# Minibinder mutants against 6,7-dimethyl-8-ribityllumazine synthase

The target is 6,7-dimethyl-8-ribityllumazine synthase from Bacteroidota.

Target sequence: MATSLKNLSEYSQDKFTDISDKTFGIVVAEWHDDITSVLCQGAIDTLLKHGAQKENIFVNTVPGSFELTLGAQFLAMQEEIDAVICIGVVIKGDTKHDDYINHAVANGLTIVSLKFNKPVSFGLVTTNNLEQALDRAGGKHGNKGVEAAAAAIGMLSF

Starting binder sequence: REMTREEALKIIYGYANQAWFALFMADEFPEYFEGVPDDDAVEKFKEFLAEHEDEAVELVQRLRNQ

All structures and binding changes here are computed, not measured.

## Leu63→Val

Leu63→Val is a predicted gain for binding over the starting design. On the binder's third helix, leucine rests against target Leu114 alone, whereas valine meets both Ile111 and Leu114. Farther away, binder Leu23 picks up target Ala106, and binder Asp38 settles against target His103. The shorter hydrophobic side chain may let the whole binder seat more closely. This mutant becomes the reference, the best design so far, on which further mutations are made and judged.

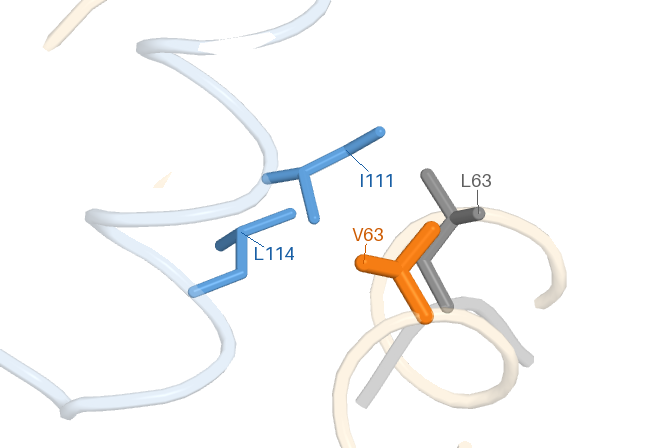
Leu63→Val, with the old side chain in gray, the new one in orange, and target Ile111 and Leu114 in blue. Here and below, any dashes link polar atoms that lie close in one sampled model; the text goes by what most predictions agree on, which may be fewer bonds.

## Asp38→Thr/Val63→Asn

With Asp38→Thr/Val63→Asn, predicted affinity falls. In the reference, these third-helix residues hold separate patches: Asp38 hydrogen-bonds to target His103, and Val63 covers target Ile111 and Leu114. The mutant cannot be placed reliably, so its contacts are unknown. A polar amide probably suits the hydrophobic patch poorly, and threonine may miss the histidine, but the two effects cannot be separated.

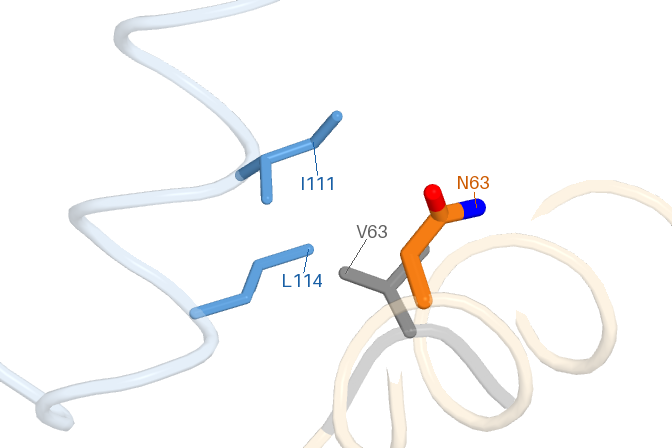
Val63→Asn beside target Ile111 and Leu114.

## Tyr15→Glu

Once Tyr15→Glu is introduced, the binder is predicted to hold the target far more loosely. From the first helix, the tyrosine hydrogen-bonds to target Ser113 and the backbone of Val120 while leaning on Met155. No dependable bound structure emerges for the mutant. Glutamate likely fails because it is shorter, has no ring and, when charged, cannot donate a hydrogen bond as the tyrosine hydroxyl can.

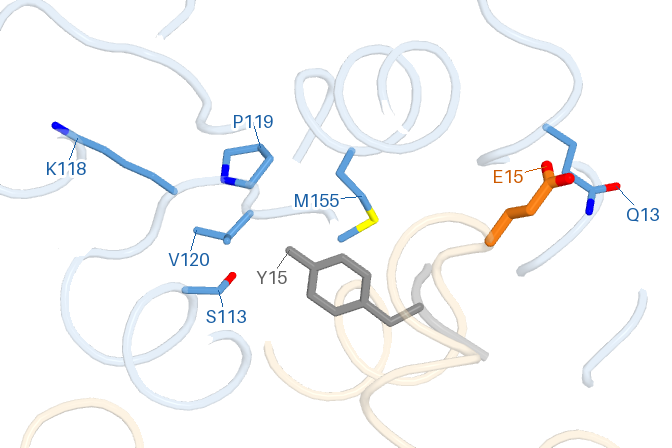
Tyr15→Glu laid onto the reference pose, with target Ser113, Val120 and Met155 among the residues drawn.

## Gln18→Met

Modelled binding moves downward after Gln18→Met. The glutamine sits in the loop between the binder's first two helices and only grazes target Ala151, and the methionine's placement is uncertain. So faint a contact does not explain the loss.

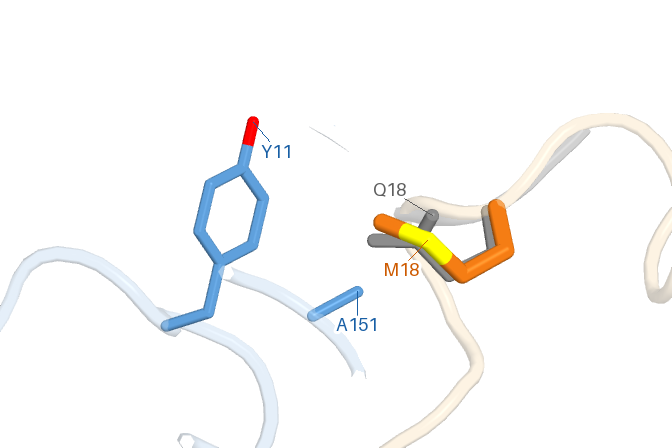
Gln18→Met with target Tyr11 and Ala151.

## Trp20→Gly

Trp20→Gly is roughly binding-neutral in the prediction. The tryptophan, on the second helix, lies across target Ala106, Ser121 and Phe122, while glycine only skims Ala106, Thr110 and Phe122. The contacts do not explain why losing so large a side chain costs so little. The reference keeps Trp20.

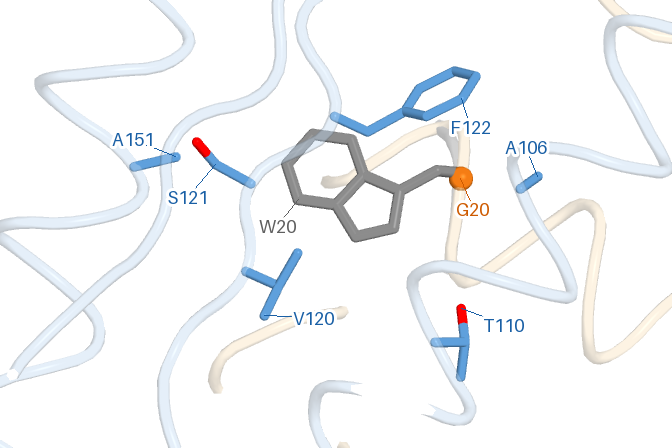
Trp20→Gly facing target Ala106, Thr110, Ser121 and Phe122.

## Trp20→Asn/Val60→Phe

When the binder is modified through Trp20→Asn/Val60→Phe, its computed affinity falls steeply. The mutations remove the ring lying on target Ala106, Ser121 and Phe122 and enlarge a third-helix residue that touches target Leu114, leaving no trustworthy pose. Since glycine is tolerated at binder position 20, loss of the ring alone is an unlikely cause. Phenylalanine may crowd Leu114, asparagine may be costly to bury, or both.

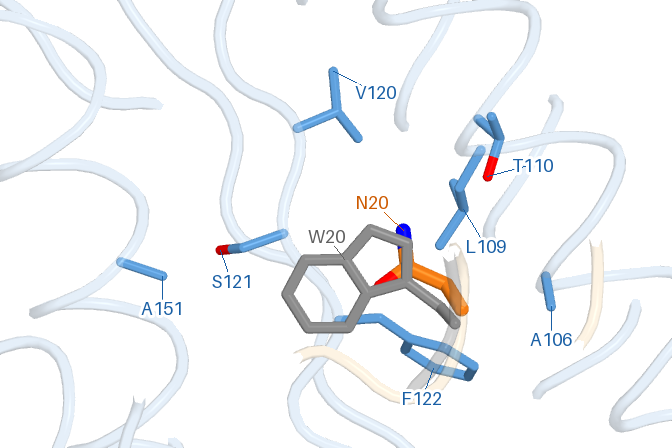
Trp20→Asn amid target Ala106, Thr110, Ser121 and Phe122.

## Trp20→Gln/Phe21→Tyr

Carrying Trp20→Gln/Phe21→Tyr, the binder is expected to bind much more weakly. In the reference, Phe21 presses on target Thr110, beside the patch that binder Trp20 covers. The mutant's contacts are unresolved. Both mutations add polar groups to a largely nonpolar face of the second helix, where they may shed water without finding new partners. Neither can be blamed individually.

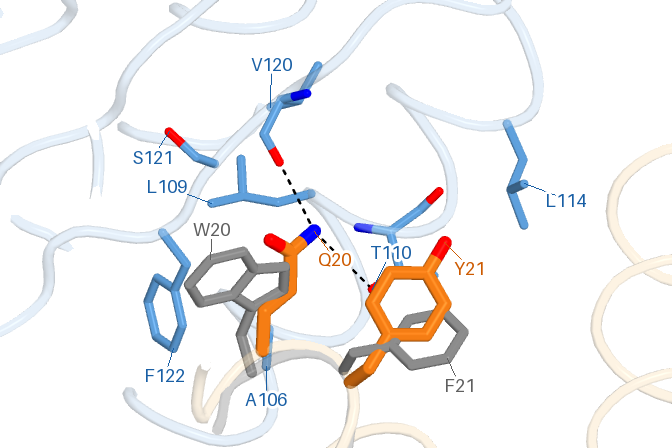
Trp20→Gln/Phe21→Tyr with target Ala106, Thr110, Leu114 and Phe122.

## Asp38→Leu/Glu53→Asp

Relative to the reference, predicted binding declines after Asp38→Leu/Glu53→Asp. Binder Glu53, on the third helix, has no lasting target contact, and the mutant has no well-defined pose. Leucine cannot reproduce the hydrogen bond from Asp38 to target His103, which makes it the likelier cause. However, aspartate favors helices less than glutamate does, so the change at position 53 may contribute.

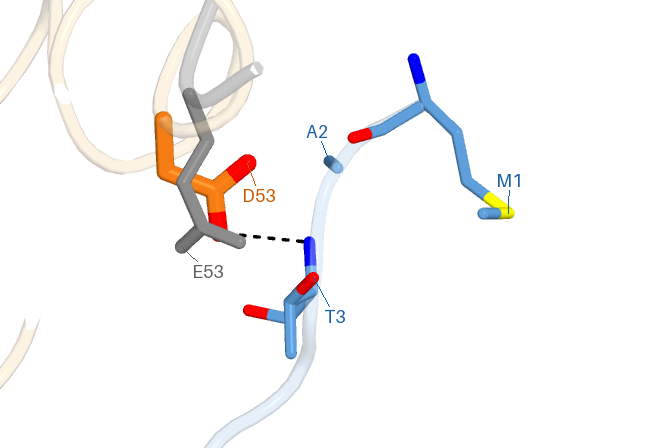
Glu53→Asp with target Met1, Ala2 and Thr3.

## Val60→Lys/Val63→Leu

Val60→Lys/Val63→Leu is a large predicted loss for binding. Both valines touch target Leu114, and Val63 also reaches target Ile111; where their replacements sit is unclear. Leucine at position 63 restores the weaker starting residue, which probably accounts for part of the drop. The rest plausibly comes from bringing a charged lysine against a hydrophobic patch.

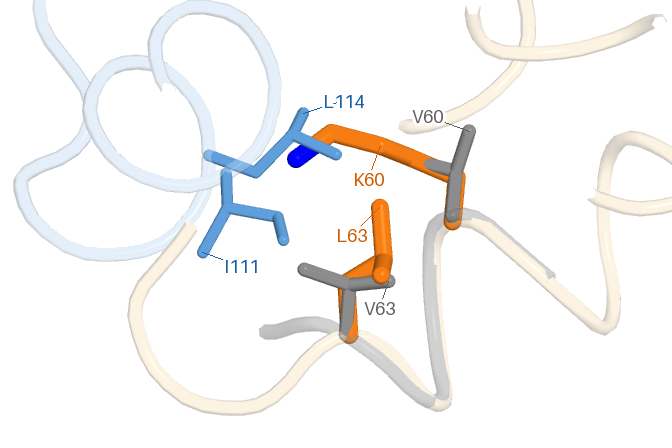
Val60→Lys/Val63→Leu superimposed on the reference pose, beside target Ile111 and Leu114.

## Leu23→Gln

With Leu23→Gln, modelled affinity drops. This second-helix leucine nestles against target His103 and Ala106, and the mutant yields no reliable arrangement to compare. Glutamine is similar in size but polar, which suggests that the histidine ring and alanine methyl group prefer a nonpolar neighbor.

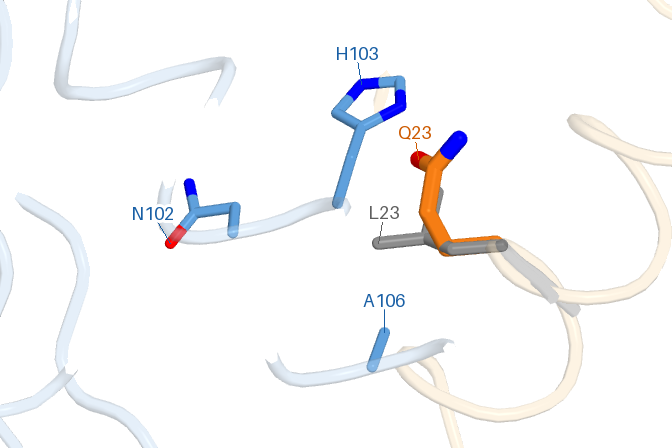
Leu23→Gln near target Asn102, His103 and Ala106.

## Tyr13→Gln

Once Tyr13→Gln is in place, the binder is predicted to bind more loosely. Neither residue at this first-helix position keeps a steady target contact in this comparison, so the contacts leave the result unexplained. The tyrosine does touch target Tyr11 in the starting design, and intermittent aromatic packing could matter.

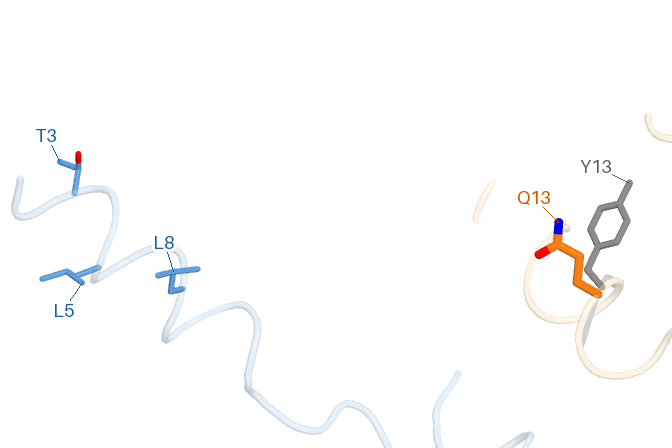
Tyr13→Gln with target Thr3, Leu5 and Leu8.

## Asn17→Lys/Ala19→Tyr

Computed binding moves sharply upward after Asn17→Lys/Ala19→Tyr. Neither original residue engages the target consistently. Now Lys17, in the binder's first loop, brushes target Ser12, and Tyr19, early in the second helix, lightly meets target Leu124. The ring may extend the hydrophobic interface to a strand residue beyond alanine's reach. Still, such light contacts hardly account for the size of the gain, and neither mutation is tested alone. Both pass into the new reference, alongside Val63.

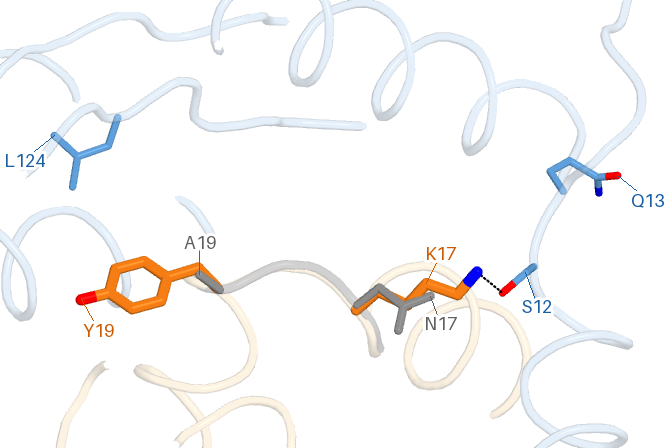
Asn17→Lys/Ala19→Tyr with target Ser12, Gln13 and Leu124.

## Tyr15→Glu/Trp20→Gly

Tyr15→Glu/Trp20→Gly is a heavy loss for predicted binding. Glu15 still touches target Met155, but the hydrogen bonds to target Ser113 and the Val120 backbone are gone. Gly20 makes only glancing contact with target Ala106, Thr110 and Phe122. Elsewhere, binder Tyr19 gains packing against target Phe122, and binder Lys10 loses target Phe158. The single mutants, although made on the previous reference, point to Tyr15→Glu as the main cause, probably through those missing hydrogen bonds.

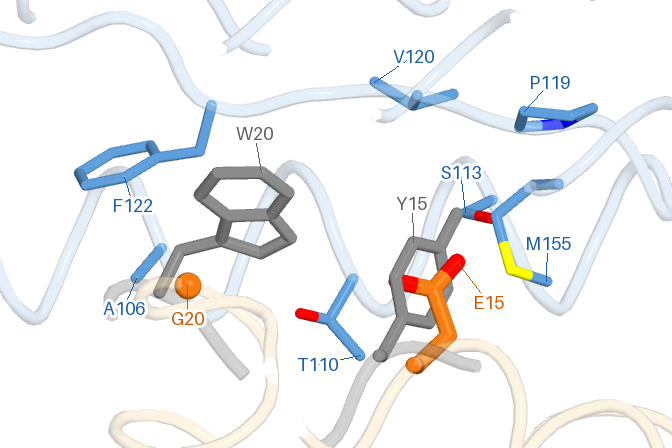
Tyr15→Glu/Trp20→Gly with target Ala106, Ser113, Val120, Phe122 and Met155.

## Leu9→Met/Asp27→Tyr

When the binder takes on Leu9→Met/Asp27→Tyr, its expected affinity falls a long way. Leu9, on the first helix, scarcely reaches target Tyr11, whereas Asp27, on the second, hydrogen-bonds to target His103 and Asn107. The mutant's binding mode is uncertain. Exchanging a compact hydrogen-bond acceptor for a bulky ring seems the more damaging step, though a cost from methionine cannot be excluded.

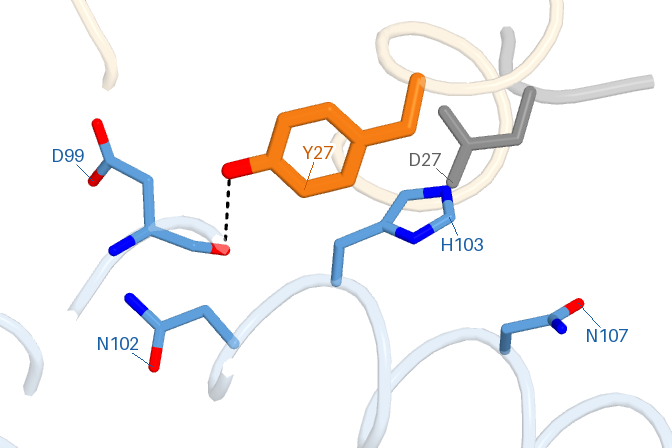
Asp27→Tyr beside target Asp99, Asn102, His103 and Asn107.

## Glu28→Asn

With Glu28→Asn in place, the binder is predicted to bind more tightly. The second-helix glutamate has no persistent target partner, while asparagine just reaches target Asn107. That contact is a thin explanation by itself. Removing a negative charge next to binder Asp27 may also favor the neighboring hydrogen bonds. Asn28 joins the reference.

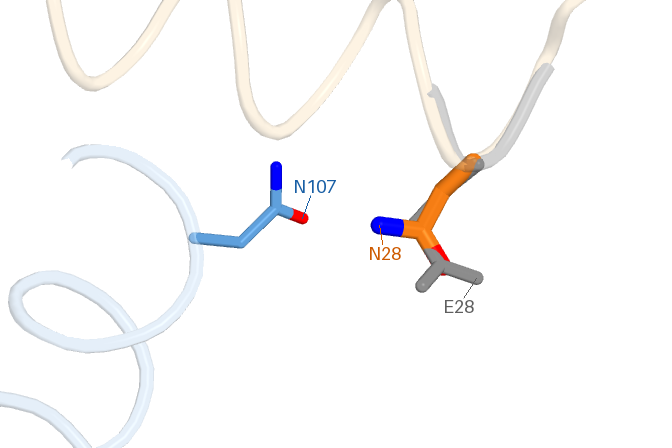
Glu28→Asn beside target Asn107.

## Asp27→His

Per the model, binding moves downward after Asp27→His. Histidine rests against target Asn107 but gives up the aspartate's hydrogen bonds to target His103 and Asn107, along with its packing on His103. As the tyrosine-bearing double mutant also suggests, a ring appears to be a poor substitute for a small carboxylate here. Asp27 stays.

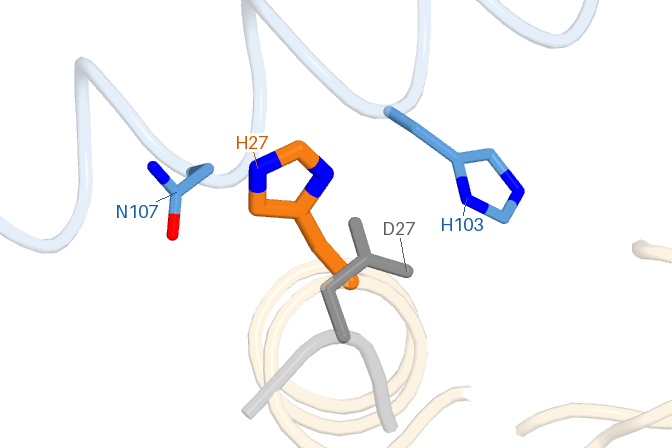
Asp27→His with target His103 and Asn107.

## The final design

The best design carries Asn17→Lys/Ala19→Tyr/Glu28→Asn/Leu63→Val. Its predicted binding is far better than that of the starting design, and its interface is modelled with confidence.

Final binder sequence: REMTREEALKIIYGYAKQYWFALFMADNFPEYFEGVPDDDAVEKFKEFLAEHEDEAVELVQRVRNQ

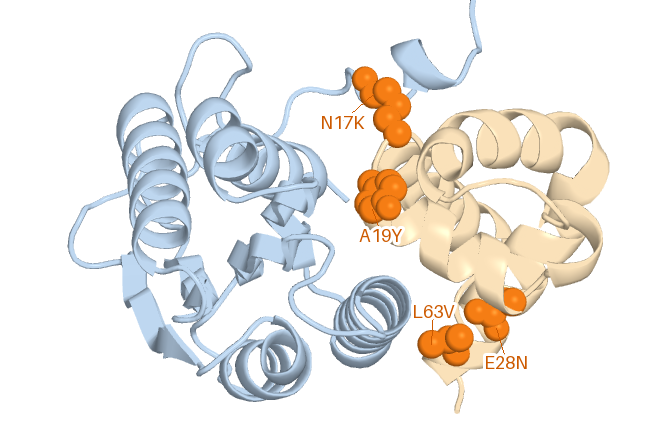
The whole final complex, with the target in pale blue, the binder in pale orange and the side chains that differ from the start as orange spheres.

## What this target wants from a binder

The predictions favor hydrophobic packing combined with a few well-placed hydrogen bonds. The clearest anchor is binder Tyr15, which bonds to target Ser113 and the Val120 backbone and lies against Met155. Around target His103 and Asn107, short acceptors are favored: binder Asp27 and probably Asp38, although the latter is changed only in double mutants and sits near the like charge of target Asp99. At binder position 28, neutral asparagine does better than glutamate.

For packing, the predictions favor compact valines at binder positions 60 and 63 over the target's Ile111 and Leu114 patch, leucine at 23 against target His103 and Ala106, and tyrosine at 13, which meets target Leu8 and Tyr11 in the final complex. Binder Phe21 and Phe24 cover target Thr110, though neither is tested alone. Binder Lys17 and Tyr19 are best kept as a pair, with the ring on target Leu124, and glutamine is preferred to methionine between them.

The binder changes to avoid, by these predictions, are glutamate at 15, rings at 27 and glutamine at 13 or 23. Double mutants also argue against bulk or charge at 60 and a polar residue at 63. Position 20 tolerates glycine despite the tryptophan's broad contact, but both mutants with an amide there fare very poorly, each alongside a second mutation, so polar replacements remain suspect.